A tyrosine on one helix of the target, the EngA-type G domain of the GTPase Der from Flavobacterium johnsoniae, lay against the first helix of a 73-residue minibinder.

Target sequence: NIVAIVGRPNVGKSTLFNRLIQRREAIVDSVSGVTRDRNYGKSEWNGKEFSVIDTGGYVRGSDDVFEGEIRKQVELAIDEADVIIFVVDVEEGITPMDETVAKLLRKVTKPVLLAVNKVDNAMREKDAIEFYNLGLGDYYTFASISGSGTGDLLDALIDAFPEKP

Starting binder: MAFRYLELAAERLGSRELYRAVQKVKEKLAEGDEEGADRALERLARIMRRLRREHRREMREMRREWSALVAAQ

The two are predicted to dock like this:
Amino acid sequence: NIVAIVGRPNVGKSTLFNRLIQRREAIVDSVSGVTRDRNYGKSEWNGKEFSVIDTGGYVRGSDDVFEGEIRKQVELAIDEADVIIFVVDVEEGITPMDETVAKLLRKVTKPVLLAVNKVDNAMREKDAIEFYNLGLGDYYTFASISGSGTGDLLDALIDAFPEKP
Amino acid sequence: MAFRYLELAAERLGSRELYRAVQKVKEKLAEGDEEGADRALERLARIMRRLRREHRREMREMRREWSALVAAQ
């Protein structure tokens, strides 16, 4: 089960990534000498394991490597992940880059979770309502710095992964 | 677009509470009552947070259907 986190720069993708992973690992597949091109953070919620794609190089402590290339970030997520988390920032509202991502994600058949960051009080919960206008349906509010709301987001993530017999 | 989605959700979930909350927001906006609209929006947000937790699978299905409709337009 693989999840990708997408969004424009500075919405809190790296903070969410680092909060979700339980270990920072550079995963190198040494079986038969094949080296993987991608790194993952490993995580678990309610006994269900999943991997988070490190699209921004956060495992290595890098800044977001897809900065300025939002379409490529989203395309990677669409190709590689089972579930996509789209992070937006309630303080800035909907930006043109958010609309670009939303337009791509409306056509995706994989589960997409719209996650509205920096929602740490009732007034910001009200402000988050504007994000229905992205045309992605319902959303989840959270504050990645404090961890508030991440439980509801993780519950939704686990429920969104394909069910296995 | 927001009110359309929320009214659809109220019908699909059979939630009179959600429907009335949406109508209250519309009413306050039409009256020009900004403070009343803000309070109505705060209540709407609380109702939606509860419904999201109680109906996670149905809400996800509705989201997928809604996004597809918007993309087709």

Beyond that tyrosine, Tyr132, binder helices 3 and 4 covered the target's Gly135–Tyr139 loop and its charged flanks. All structures and binding effects described here were predicted by a model, not measured in a laboratory. A script chose the replacements, and each trial was compared with the working design, the best so far. Residues numbered above 100 belong to the target, the others to the binder.

## Trial 1

Arg53Asn/Arg64Tyr replaced one arginine salt-bridged to target Asp152 and another that grazed Thr109. The variant probably ranked worse and was set aside. Tyr64 hydrogen-bonded to the Thr109 backbone, but Asn53 scarcely reached Asp152, and the lost charge pair may have outweighed that gain.

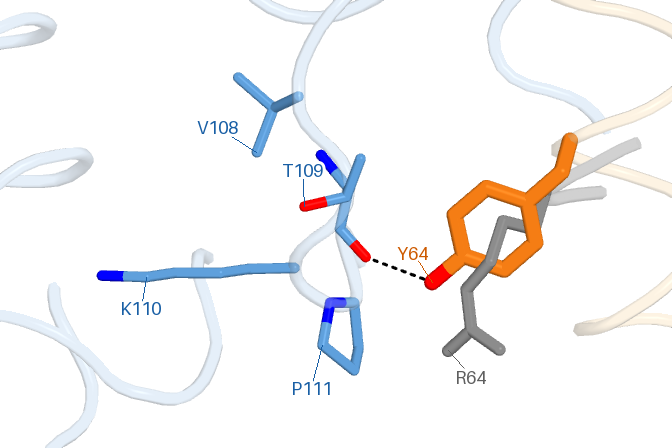
Arg64Tyr near Val108, Thr109 and Lys110, with the old side chain gray, the new one orange and target residues blue. Throughout, dashed lines are the polar contacts of just the one model drawn; only those that persist from model to model count as bonds in the text.

## Trial 2

Ala2Leu/Arg63Met changed an alanine touching target Tyr132 and Asn133 and an arginine lying against Val112 and Gly137. It ranked worse than the starting design. Leu2 added contact with Ile129, while Met63 left Val112 for Asp138. Removing a positive charge near that acidic residue may have been costly.

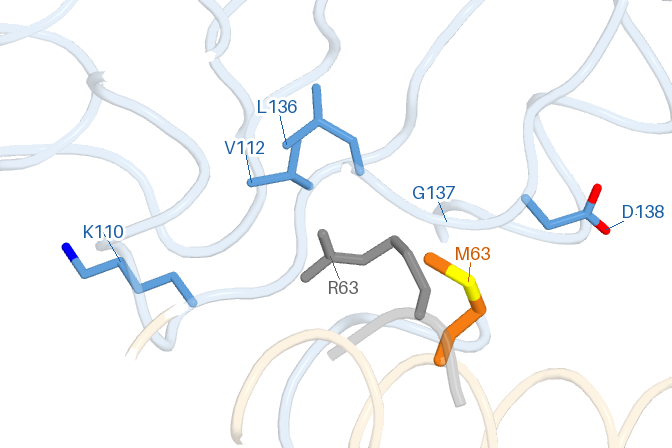
Arg63Met with target Val112, Gly137 and Asp138.

## Trial 3

Arg52Tyr/Arg63Tyr altered Arg63 again, along with Arg52, which lay along target Asp138–Tyr140, pairing with Asp138 and hydrogen-bonding to the Tyr139 backbone. The result ranked far worse. The binder could not be placed reliably, so no new contacts could be assigned. Rigid, neutral rings were plausibly poor substitutes for flexible, charged chains.

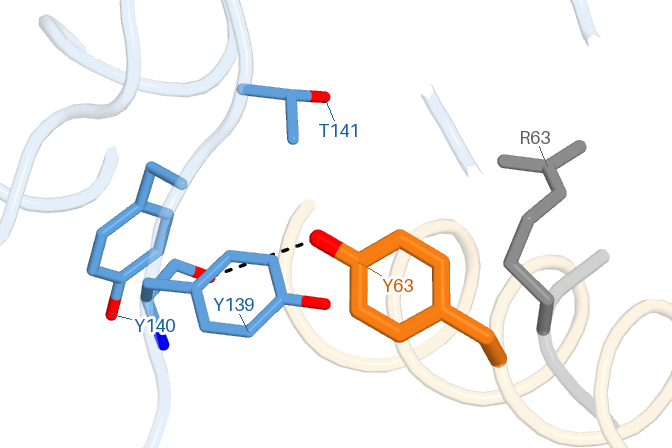
Arg63Tyr near target Tyr139, Tyr140 and Thr141, with the old binder superimposed on the new pose.

## Trial 4

In Arg60Ile/Ala71Glu, the outgoing arginine touched target Ala160 and hydrogen-bonded to the Asp159 backbone, while the alanine only brushed Arg106 and Lys107. This pair ranked far better and became the working design. Ile60 nestled against Leu113, Ala156, Asp159 and Ala160, and Glu71 met both basic residues, forming a salt bridge with Arg106. A branched hydrocarbon on a mostly nonpolar patch and an acid beside positive charges both seemed well matched, although their contributions were not separated.

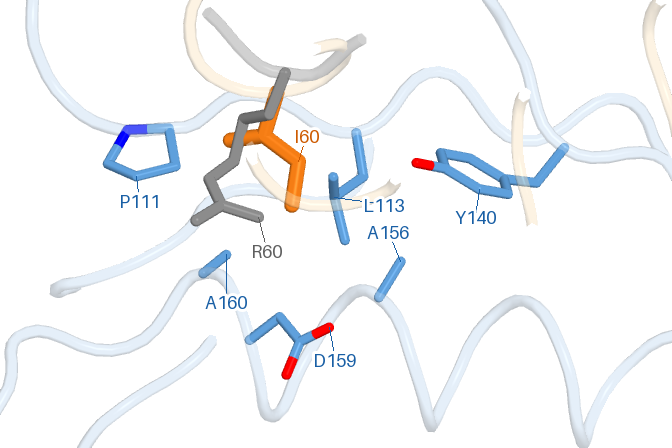
Arg60Ile with target Leu113, Ala156, Asp159 and Ala160.

## Trial 5

Ala2Ile/Arg46Lys replaced an alanine whose backbone hydrogen-bonded to target Asn133 and an arginine with no lasting target contact. The ranking was essentially unchanged, and the pair was not kept. Ile2 spread over Ile129, Tyr132 and Asn133, but binder Met1 lost Asn133, perhaps cancelling the gain. Lys46 found no steady partner.

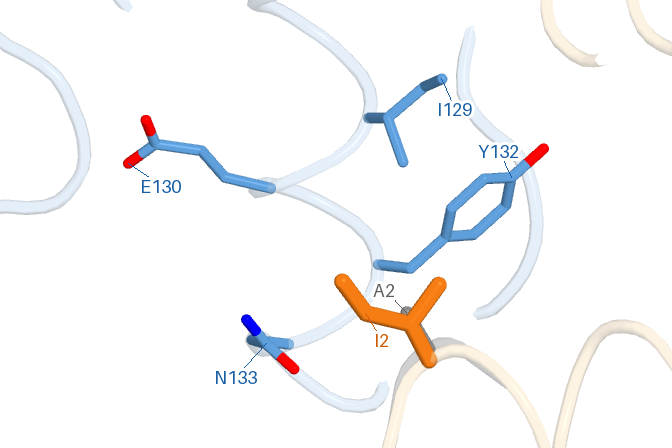
Ala2Ile beside target Ile129, Tyr132 and Asn133.

## Trial 6

Met1Leu/Arg52Phe exchanged the methionine resting on target Asn133 and the arginine bonded to Asp138 and Tyr139. The design ranked far worse. Its pose shifted, Leu1 hardly met Asn133, and Phe52 lay on Gly137 and Asp138. A phenyl ring can supply neither arginine's salt bridge nor its hydrogen bond, which likely contributed.

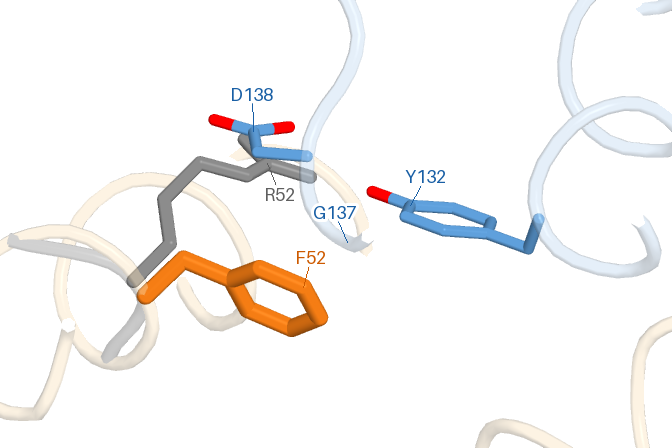
Arg52Phe near target Tyr132, Gly137 and Asp138, with the old binder overlaid on the new pose.

## Trial 7

Met1Thr/Ser67Ala changed the same methionine and a serine that touched target Arg106 and hydrogen-bonded to the Gly135 backbone. It ranked far worse than the working design. Thr1 only skimmed Asn133, while Ala67 stayed against Arg106 without the hydrogen bond. The serine hydroxyl may have held helix 4 to the loop, though its effect was not isolated.

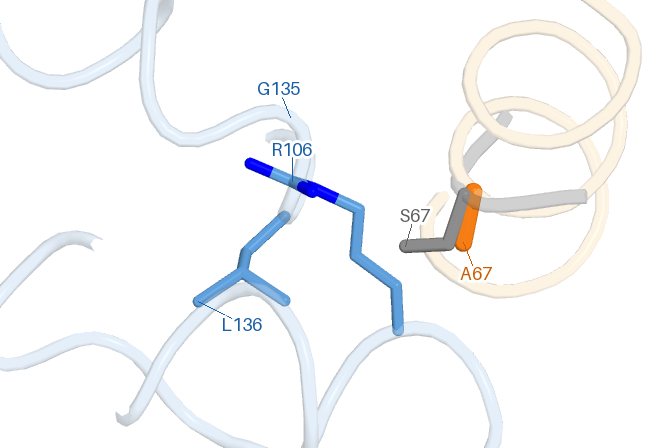
Ser67Ala with target Arg106, Gly135 and Leu136.

## Trial 8

Ile60Arg/Ser67Glu replaced the isoleucine on the target's Leu113 patch and the serine bonded to Gly135. The combination ranked far worse, and no dependable binding pose emerged. Arginine presumably gave up the nonpolar fit, while glutamate is longer than serine and ordinarily cannot donate a hydrogen bond.

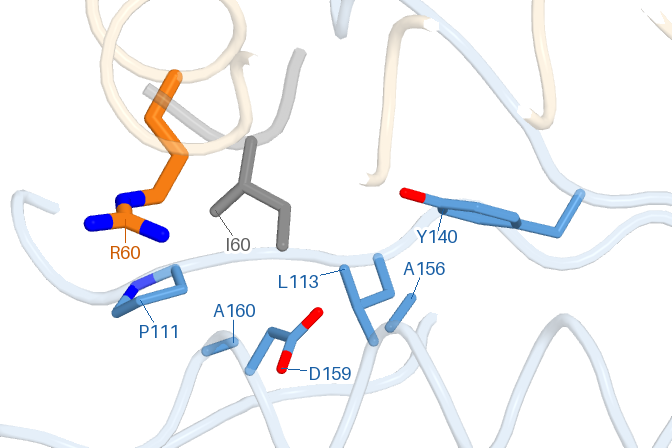
Ile60Arg among target Leu113, Ala156, Asp159 and Ala160.

## Trial 9

Ala2Val/Glu54Lys altered the alanine bonded to target Asn133 and a glutamate without a steady target partner. It ranked about the same and was not adopted. Val2 rested on Tyr132, and Lys54 made no lasting contact. As with isoleucine, extra bulk at position 2 appeared to offer little.

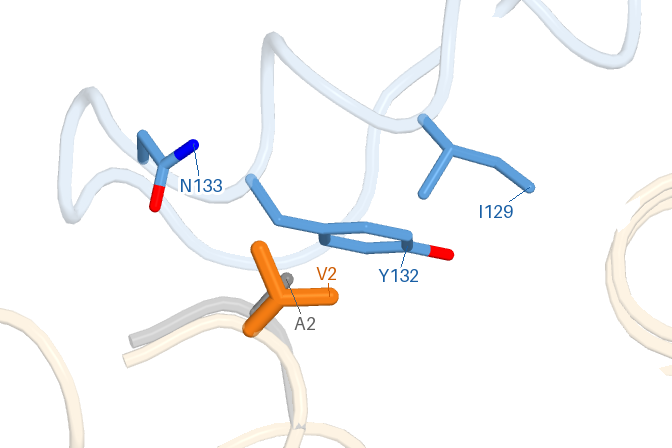
Ala2Val next to target Ile129, Tyr132 and Asn133.

## Trial 10

Glu42Asp/Glu71Asp shortened two acids, the first touching target Lys126, the second touching Lys107 and paired with Arg106. The variant ranked slightly worse. Asp42 formed a salt bridge with Lys126, and Asp71 with Arg106 and Lys107, but binder Arg49 lost its bridge to Glu125. The shorter chains may have reached their partners at the expense of contacts elsewhere.

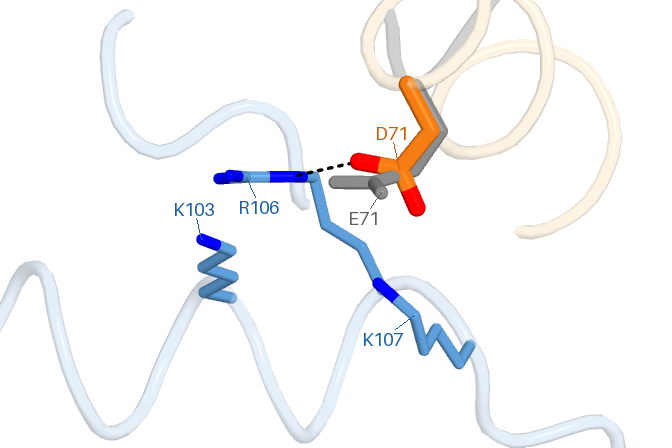
Glu71Asp with target Lys103, Arg106 and Lys107.

## Trial 11

Glu42Met/Ala45Val replaced the glutamate against target Lys126 and an alanine just within reach of Glu125. Ranking slightly better, it became the working design. Met42 lay along Ala122 and Lys126, and Val45 against Glu125 and Ile129. Broader nonpolar coverage of this target helix may explain the modest gain, although binder Leu41 lost contact with Ile129.

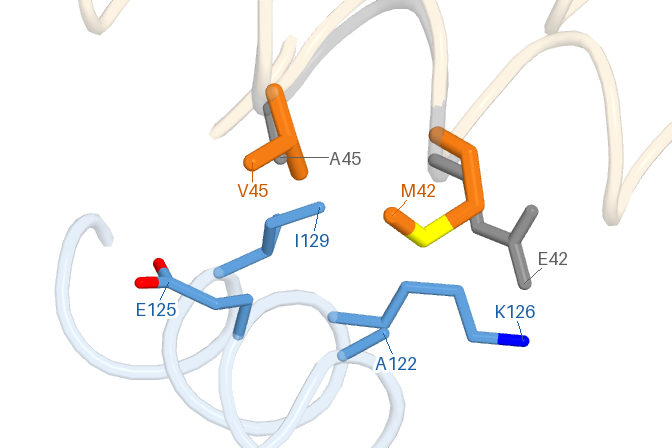
Glu42Met/Ala45Val with target Ala122, Glu125, Lys126 and Ile129.

## Trial 12

Met1Arg/Val45Ala changed the methionine on target Asn133 and the valine on Glu125 and Ile129. The pair ranked slightly worse. Ala45 retained both neighbours, and Arg1 hydrogen-bonded to the Asn133 backbone but approached target Arg106. Repulsion between the arginines, or thinner packing at position 45, could account for the decline.

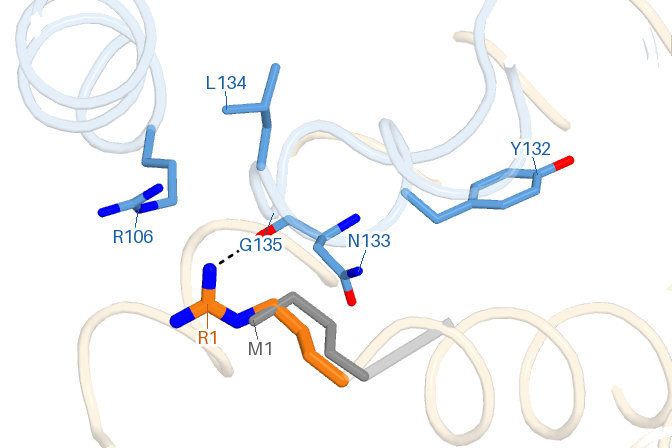
Met1Arg near target Arg106, Tyr132 and Asn133.

## Trial 13

Arg57Leu/Arg63Leu replaced two helix 4 arginines. Arg57 paired with target Asp159 and Glu163, while Arg63 by now touched Val112 and Leu136 and hydrogen-bonded to the backbones of Leu105, Val108 and Lys110. The design ranked worse. Leu57 merely rested on Asp159, and Leu63 lay against Gly137 and Tyr140. Nonpolar contact apparently could not make up for the lost polar bonds.

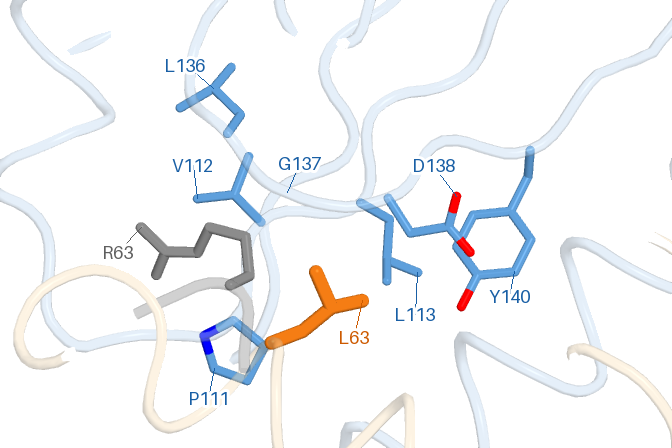
Arg63Leu with target Val112, Leu136, Gly137 and Tyr140.

## Trial 14

Arg57Asn/Arg63Met exchanged the same arginines, one paired with target acids and the other bonded to target backbone. This also ranked worse. Asn57 made only glancing contact with Asp159, and Met63 lay on Gly137 and Asp138. Methionine approaches arginine in length, which suggested that reach alone was insufficient, though position 57 may have shared responsibility.

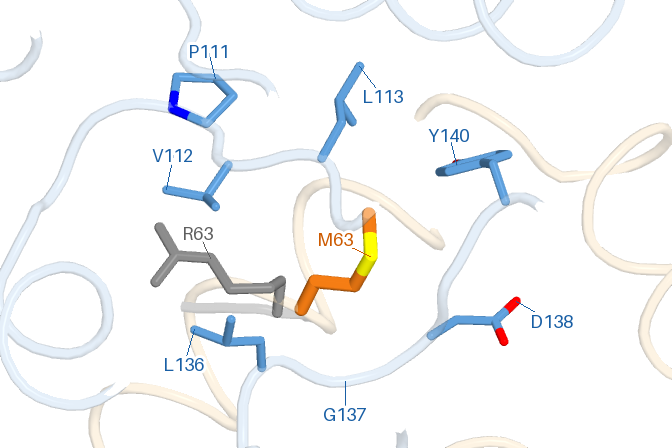
Arg63Met among target Val112, Leu136, Gly137 and Asp138.

## Trial 15

Arg49Lys/Met59Ile changed an arginine that by then only grazed target Glu125 and a methionine against Asp138. The variant ranked better and was carried forward. Lys49 formed a salt bridge with Glu125, Ile59 stayed on Asp138, and binder Arg52 regained packing against Asp138 and Tyr139. Lysine may have suited the distance to Glu125, and isoleucine may have helped seat Arg52.

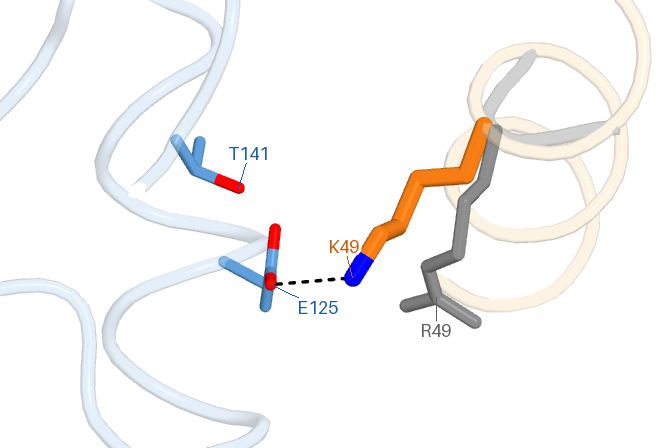
Arg49Lys with target Glu125 and Thr141.

## Trial 16

Glu35Ala/Glu61Ala removed two binder acids, neither in steady contact with the target. The ranking hardly moved, and the working design was retained. Neither alanine engaged the target, so these charges seemed to matter little for predicted binding.

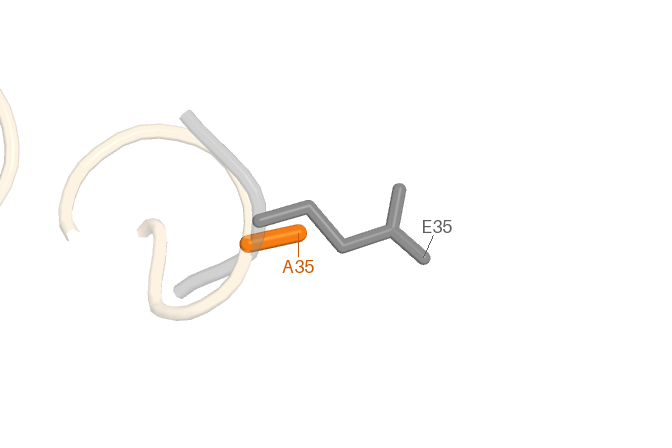
Glu35Ala, with no target residue near enough to be drawn.

## The resulting design

The best design overall came from trial 15 and carried Glu42Met/Ala45Val/Arg49Lys/Met59Ile/Arg60Ile/Ala71Glu. It ranked far better than the start, and its interface was predicted with confidence.

Final binder: MAFRYLELAAERLGSRELYRAVQKVKEKLAEGDEEGADRALMRLVRIMKRLRREHRREIIEMRREWSALVEAQ

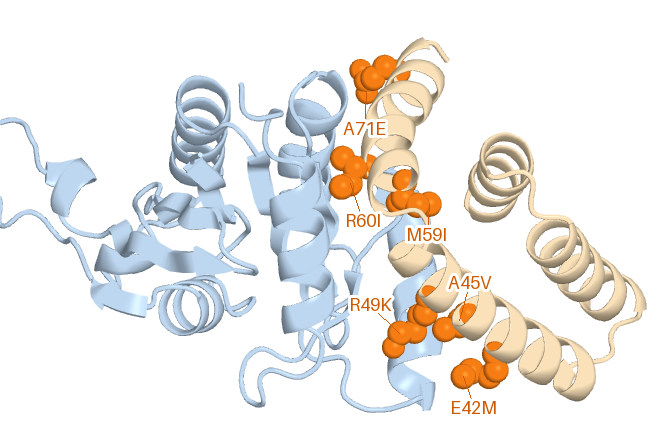
The final complex, with the target pale blue, the binder pale orange and side chains that differ from the start as orange spheres.

The predictions favored a binder that held the target's loops through hydrogen bonds to their backbone: Arg52 at Tyr139, with a salt bridge to Asp138, Arg63 at Val108 and Lys110, and Ser67 at Gly135. They favored nonpolar side chains around these, namely Ile60 on the Leu113 patch and, more modestly, Met42 and Val45 on the Ala122–Ile129 helix. Charges were matched by Glu71 at Arg106, Lys49 at Glu125, Arg53 at Asp152 and Arg57 at Asp159. Binder Tyr5 and Leu6 covered Tyr132 but were never varied, and alanine sufficed at position 2.

Because replacements came in pairs, these individual roles remained inferences. The predictions disfavored designs with aromatic rings at position 52, uncharged residues at 57 and 63, or alanine or glutamate at 67, and mildly disfavored those with shortened acids at 42 and 71 or an arginine at position 1 near target Arg106.